# Side-chain replacements in a nanobody against a Bacteroidota acyl-CoA thioesterase

Target, an acyl-CoA thioesterase from Bacteroidota: MLDFTTTLRVRYSEVDPSGFVYNGHYATFYEVGRTAAIKQMGLSYKEVEERGVVMPLIYQNMRFYSPAFYDDLLTIKVIIKEIPKARITFFYEIYNEAGKKINTGENALAFIDKETYRPLRAPAWFVELFQKELDKRG

Starting nanobody, numbered sequentially: QVKLEESGGGLVQAGGSLRLSCAASGRTDSLVFSGWFRQTPGKERELVAAIIHSNGLTHYADSVKGRFTISRDNAKSTVYLQMNSLKPEDTAVYYCAALEAETLRYYWGPGTQVTVSS

Co-folded model of the target and the binder:
Amino acid sequence: MLDFTTTLRVRYSEVDPSGFVYNGHYATFYEVGRTAAIKQMGLSYKEVEERGVVMPLIYQNMRFYSPAFYDDLLTIKVIIKEIPKARITFFYEIYNEAGKKINTGENALAFIDKETYRPLRAPAWFVELFQKELDKRG
Amino acid sequence: QVKLEESGGGLVQAGGSLRLSCAASGRTDSLVFSGWFRQTPGKERELVAAIIHSNGLTHYADSVKGRFTISRDNAKSTVYLQMNSLKPEDTAVYYCAALEAETLRYYWGPGTQVTVSS
């Protein structure tokens, strides 16, 4: 439905002695992509928190097809397939410079009231941002 | 299903301490966060403290900040509330709660009474 891209360059601190990116760092790569996607729609997580909402991670799955190495330039594609309701779900595709898909993933975040810690539906102002981006692309 | 059971409540003098425990059983690997709520007669349950399972981030009600500490033991599927410098105003039934990931609904324990005498 909507997709977003950003890039990052693999840093030395992200590779293990074998020369490969340690699998756990892909969670950080997803966070980079997700944060960039939300910001491209005109919102930051700081602004979400200021509006009284926290968004904890519900689950995360990852699949690893090929390694990444120090100084690789990775493209992170973030895909949102559905308008958020009780949660927002993100799909990730990571590509190396050769255009090879090296990793895919999926995660979801809940919407929680910061003061009461009660679950919320996606706020109207969040859904409107998503709808506005859909309209802009169509 | 998730089942929650509190323990450690009781009577304590003002200024004293108690430690509440919440044992979780069942499908505990699907919990997003756990917390403690409290309720006095005639009022709604209010948040006391919460801990997010994925990153350990904690949140406290202003009325208990600096006095209460929430923590979690992953190996035992147990959440704790250390309550220090207790005041008569802390008297309530304390409920353990956990948010389940698939349904985004709370599971609740049966509650444990905490009474703080002046």
């Amino acid at each position: 439905m909507l997709d977003f891209t950003t890039t990052l360059r693999v840093r030395y601190s992200e590779v293990d002695p074998s020369g490969f990116v340690y699998n756990g760092h892909y969670a950080t790569f997803y966070e980079v992509g997700r944060t960039a996607a939300i910001k491209q729609m005109g919102l930051s997580y700081k602004e979400v928190e200021e509006r009284g909402v926290v968004m904890p991670l519900i689950y995360q799955n990852m699949r690893f097809y090929s390694p990444a190495f120090y100084d690789d330039l990775l493209t992170i594609k973030v895909i949102i397939k559905e308008i958020p309701k009780a949660r927002i779900t993100f799909f990730y595709e990571i590509y190396n410079e050769a255009g090879k898909k090296i990793n895919t993933g999926e995660n979801a975040l809940a919407f929680i009231d910061k003061e009461t810690y009660r679950p919320l539906r996606a706020p109207a102002w969040f859904v409107e941002l998503f709808q506005k981006e859909l309209d802009k692309r169509g | 299903q998730v089942k929650l059971e509190e323990s450690g409540g009781g009577l304590v003098q003002a200024g004293g301490s108690l430690r509440l425990s919440c044992a979780a059983s069942g499908r505990t690997d699907s919990l997003v966060f756990s917390g403690w709520f409290r309720q006095t007669p005639g009022k709604e349950r209010e948040l006391v403290a919460a801990i997010i399972h994925s990153n350990g981030l904690t949140h406290y009600a202003d009325s208990v900040k600096g006095r209460f500490t929430i923590s979690r033991d992953n190996a035992k599927s147990t959440v704790y509330l250390q309550m220090n410098s207790l005041k008569p105003e802390d008297t309530a039934v304390y409920y353990c709660a956990a948010l389940e990931a698939e349904t985004l609904r709370y599971y609740w324990g049966p509650g444990t009474q905490v009474t703080v005498s002046s």

All structures and changes in binding described here came from computation, not experiment.

## Design 1: S54G+E102N+Y106F

S54G+E102N+Y106F was predicted to weaken binding greatly relative to the starting nanobody, which served as the reference until bettered. No reliable complex emerged. Binder Ser54 had grazed target Leu57, the Glu102 backbone had hydrogen-bonded to target Arg87, and Tyr106 had bonded to the target Tyr117 backbone. Phenylalanine lacks the hydroxyl for that last bond, although the replacements' effects could not be separated.

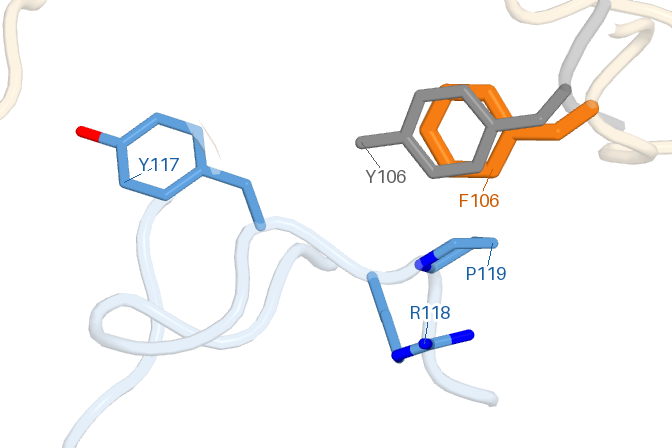
Y106F beside target Tyr117, Arg118 and Pro119, with the old side chain gray, the new one orange and target residues blue. Here and below, any dashes link polar atoms that lie close in one sampled model; only those that persist from model to model count as bonds in the text.

## Design 2: V32I+F33Y

V32I+F33Y gave a much poorer predicted binder whose placement was uncertain. In CDR1, Val32 had rested against target Pro56 and Ile58, and Phe33 against target Ile112 and Tyr117. Both replacements added bulk, one with a polar hydroxyl, and may have crowded this largely nonpolar surface.

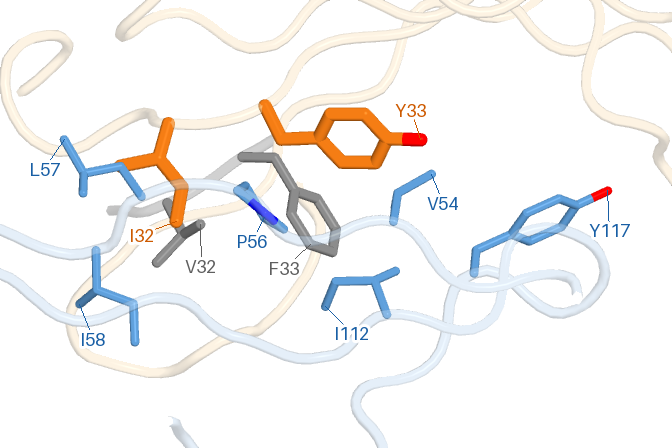
V32I and F33Y near target Pro56, Ile58, Ile112 and Tyr117.

## Design 3: A50E

A50E alone was predicted to weaken binding severely, leaving no dependable pose. The methyl group of Ala50, in CDR2, had lain against target Tyr117. A longer, charged side chain probably could not fit or stay solvated there.

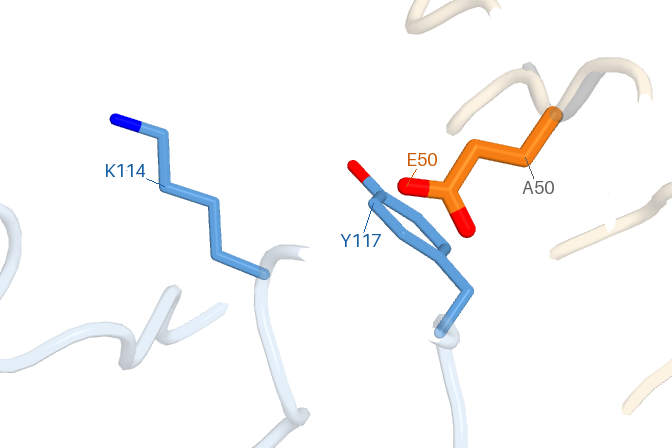
A50E overlaid on the reference pose, with target Lys114 and Tyr117.

## Design 4: F33Q+L99R+L104R

With F33Q+L99R+L104R, the nanobody was a far poorer predicted binder and could not be placed reliably. Phe33 had contacted target Ile112 and Tyr117, while CDR3 Leu99 and Leu104 had covered target Pro119 and Ala86, respectively. These greasy contacts all became polar or charged, and the arginines may also have been repelled by target Arg87.

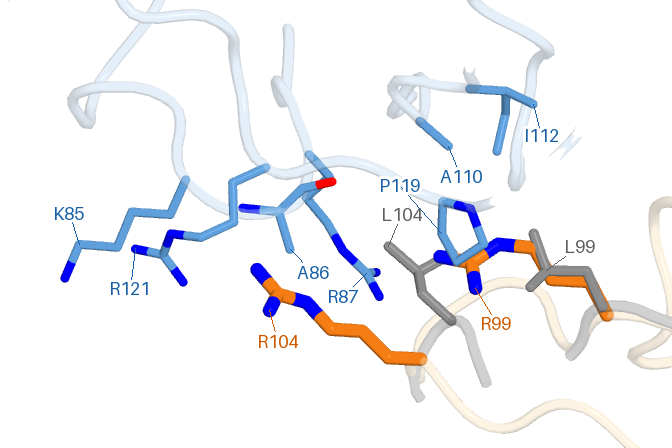
L99R and L104R overlaid on the reference pose, near target Ala86, Arg87 and Pro119.

## Design 5: Y106N

Y106N was enough to make a much poorer predicted binder, with no well-defined complex. Asparagine can form hydrogen bonds, but was probably too short to reach the target Tyr117 backbone as Tyr106 had, and offered little nonpolar surface in compensation.

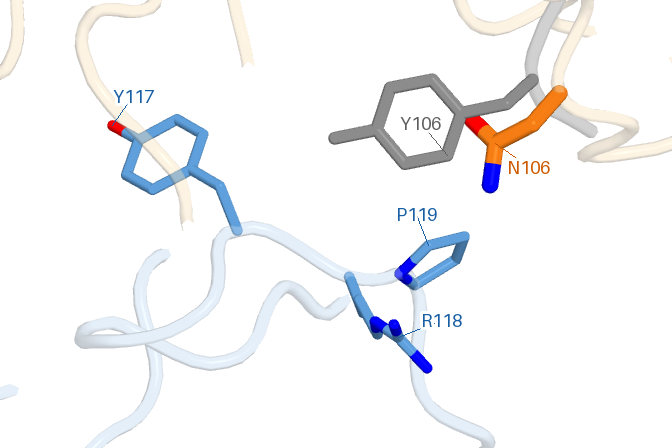
Y106N near target Tyr117, Arg118 and Pro119.

## Design 6: I52L+A101G+R105E

I52L+A101G+R105E was predicted to strengthen binding and became the reference. Leu52 met target Pro56 as isoleucine had, Gly101 retained the backbone hydrogen bond to target Arg87, and neither residue at binder position 105 engaged the target consistently. These contacts did not explain the gain. Glycine may have eased the CDR3 conformation, or glutamate may have suited the target's nearby basic residues.

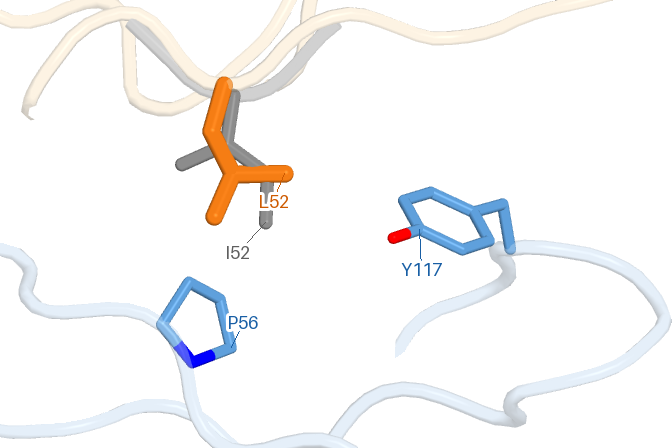
I52L with target Pro56 and Tyr117.

## Design 7: V32N

V32N was predicted to weaken binding sharply, and the model settled on no trustworthy pose. Asparagine is close to valine in size, so the likely cost was placing a polar amide against target Pro56 and Ile58, whose side chains cannot satisfy it.

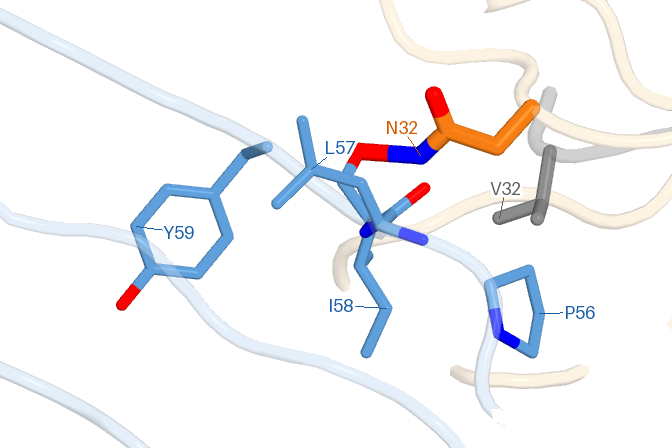
V32N near target Pro56, Leu57 and Ile58.

## Design 8: F33L

F33L produced a better predicted binder and was carried into the reference. Leu33 kept the contact with target Tyr117 but gave up Ile112. Elsewhere, binder Tyr106 came to lie against target Tyr117, and binder Val32 lost target Pro56. A smaller, still hydrophobic side chain may have let the nanobody settle more comfortably around Tyr117.

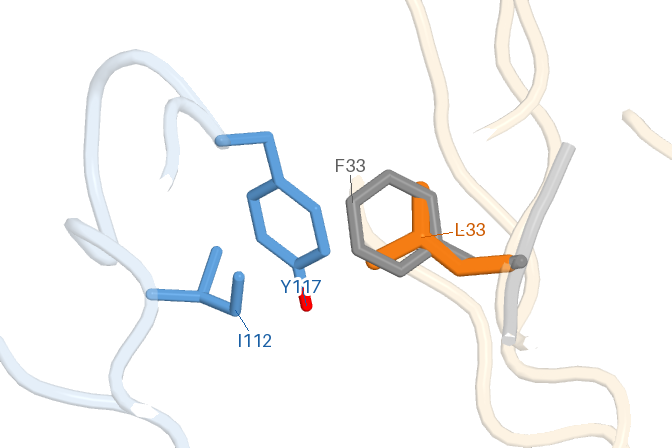
F33L with target Ile112 and Tyr117.

## Design 9: H59Y+Y106W

The pair H59Y+Y106W yielded a far poorer predicted binder without a credible pose. Binder His59 and Tyr106 had both touched target Tyr117 and had hydrogen-bonded to the backbones of target Lys114 and Tyr117, respectively. Tyr106 had also lain along target Arg118 and Pro119. Larger rings with repositioned polar atoms may have disrupted either arrangement.

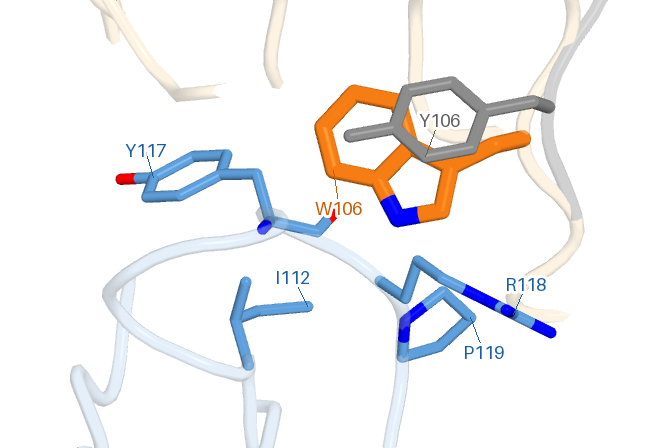
Y106W near target Ile112, Tyr117, Arg118 and Pro119.

## Design 10: L52I+T58I

L52I+T58I was predicted to strengthen binding, and both replacements entered the reference. The restored Ile52 stayed against target Pro56, and binder Val32 regained its contact with that proline. Binder position 58 made no lasting target contact as threonine or isoleucine, so any contribution from it was presumably indirect, perhaps through the shape of CDR2.

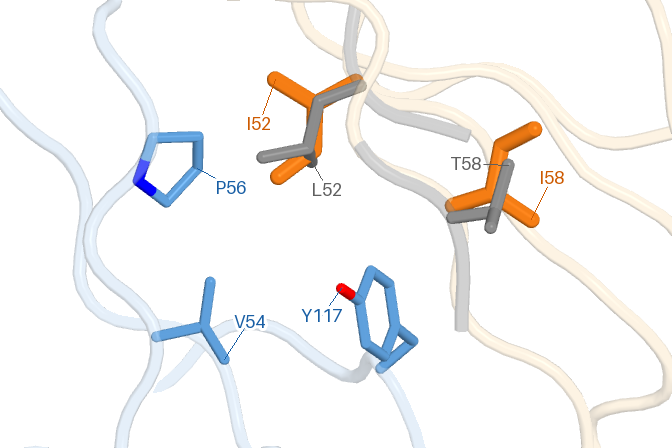
L52I and T58I with target Val54, Pro56 and Tyr117.

## Design 11: S54F+Y106F

S54F+Y106F was a much poorer predicted binder. Phe54 touched target Leu57 as serine had, and Phe106 still lay along target Tyr117, Arg118 and Pro119, but the hydrogen bond to Tyr117 was gone. Framework Phe37 and Arg45 lost their contacts with target Arg118, and binder Val32 lost target Pro56. The missing hydroxyl may have loosened the interface, though added bulk at position 54 could also have shifted it.

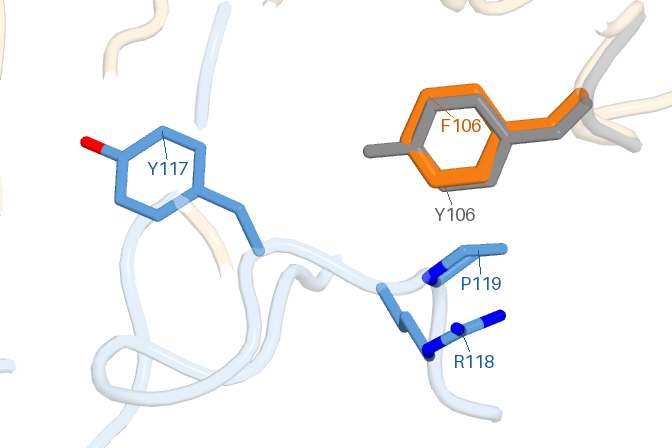
Y106F alongside target Tyr117, Arg118 and Pro119.

## Design 12: S54Q+G101A

S54Q+G101A was predicted to weaken binding. Gln54 preserved the contact with target Leu57, but Ala101 only brushed target Ile58 and Arg87, without glycine's backbone hydrogen bond, and binder Val32 left target Pro56. Alanine had made that bond in the starting nanobody, so any penalty from its methyl group probably depended on the surrounding replacements.

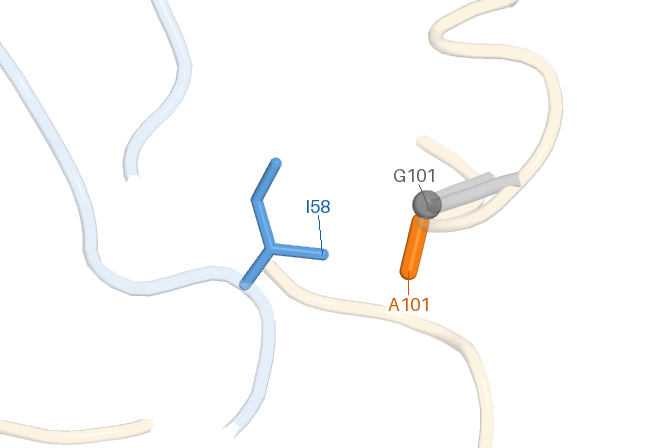
G101A near target Ile58.

## Design 13: H59R+Y106L

H59R+Y106L resulted in a poorer predicted binder. Arg59 kept histidine's contacts and added a salt bridge to target Glu115, whereas Leu106 lost the hydrogen bond and touched only target Pro119. Binder Leu33 moved from target Tyr117 to Ile112, and Ser54 left target Leu57, while Ile52 gained target Tyr117 and Leu104 gained target Arg87. The new interactions apparently did not repay the losses.

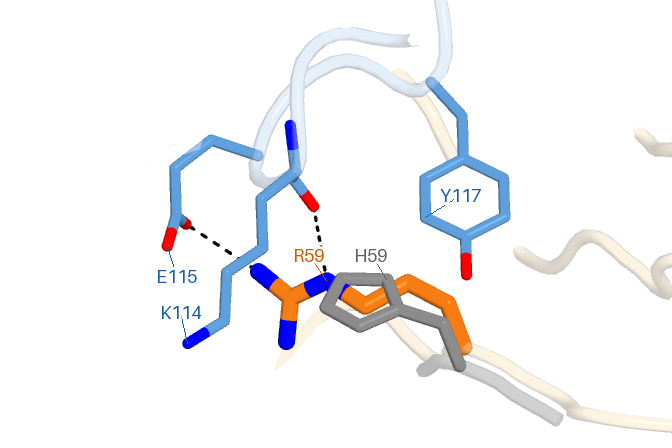
H59R with target Lys114, Glu115 and Tyr117.

## Design 14: L57A+E100D+G101S

L57A+E100D+G101S was predicted to weaken binding. Binder positions 57 and 100 had no persistent target contact before or after. Ser101 lost the backbone hydrogen bond and merely skimmed target Ile58 and Arg87, although binder Leu104 gained contact with Arg87. A side chain at position 101 may have displaced the loop, but indirect effects of the other replacements remained possible.

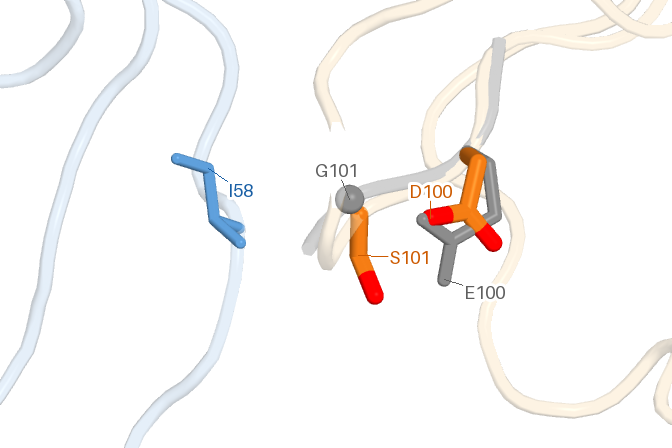
G101S and E100D near target Ile58.

## Design 15: L33S+G101D+L104I

L33S+G101D+L104I made a far poorer predicted binder, and its position on the target was unresolved. Serine removed the hydrophobic surface that Leu33 had offered target Tyr117. Aspartate put a charge near target Ile58, where Gly101 had bonded to Arg87. Isoleucine altered the branching of Leu104, which had fitted against target Ala86 and Ala110. Any of these could have contributed.

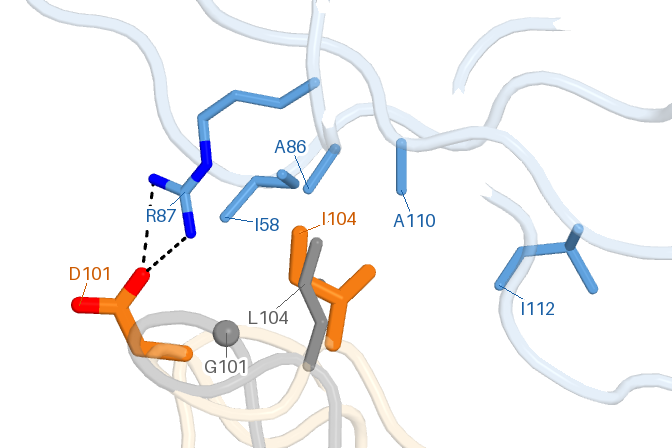
G101D and L104I near target Ile58, Ala86, Arg87 and Ala110.

## Design 16: L57G+E100D+G101S

L57G+E100D+G101S was predicted to weaken binding greatly, more than design 14. Here Ser101 kept the backbone bond to target Arg87, which binder Leu104 also touched, but Val32 lost target Pro56 and Ser54 lost target Leu57. Binder positions 57 and 100 again made no regular target contact. The two designs differed only at position 57, suggesting that glycine there made CDR2 too flexible to hold its neighbors in place.

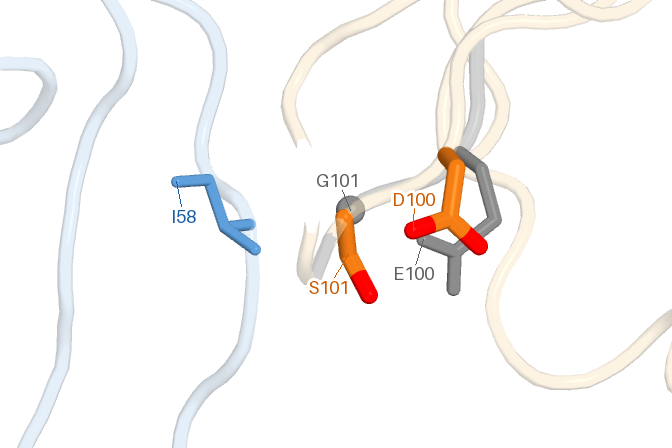
G101S and E100D with target Ile58.

## What the predictions favored against this target

Design 10 was the best overall and a far better predicted binder than the starting nanobody, from which it differed by F33L+T58I+A101G+R105E.

Final sequence: QVKLEESGGGLVQAGGSLRLSCAASGRTDSLVLSGWFRQTPGKERELVAAIIHSNGLIHYADSVKGRFTISRDNAKSTVYLQMNSLKPEDTAVYYCAALEGETLEYYWGPGTQVTVSS

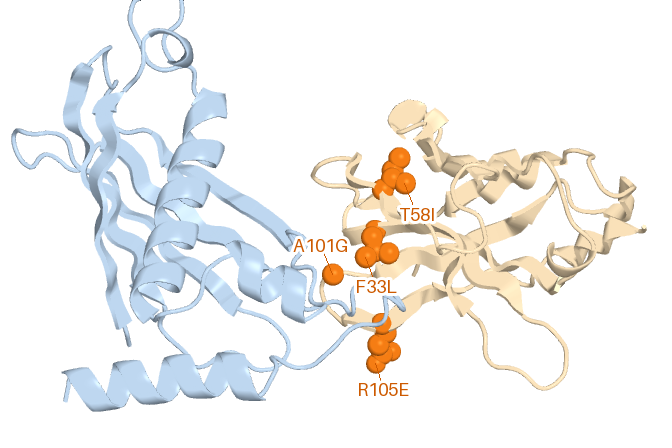
The final complex, with the target pale blue, the nanobody pale orange and side chains differing from the start as orange spheres.

The modelled interface centered on target Tyr117, surrounded by binder Leu33, Leu47, Ala50, His59 and Tyr106. The predictions favored leucine over phenylalanine at position 33, a small uncharged residue at 50, and tyrosine at 106, which combined a hydrogen bond with contact along the target loop. His59 bonded to the target Lys114 backbone, while framework Phe37, Arg45 and Trp108 met target Arg118.

Around this center, the favored design placed aliphatic side chains on nonpolar patches: Val32 and Ile52 on target Pro56, Leu99 on target Pro119, and Leu104 on target Ala86 and Ala110. The backbones of Gly101 and Glu102 held target Arg87. Isoleucine at 58 and glutamate at 105 accompanied predicted gains but were never tested alone.

The clearest replacements to avoid were asparagine at binder position 32 or 106, glutamate at 50, and glycine at 57. With less certainty, because they came in combinations, the predictions also disfavored polar residues at 33, arginine at 99 or 104, and restoring a side chain at 101.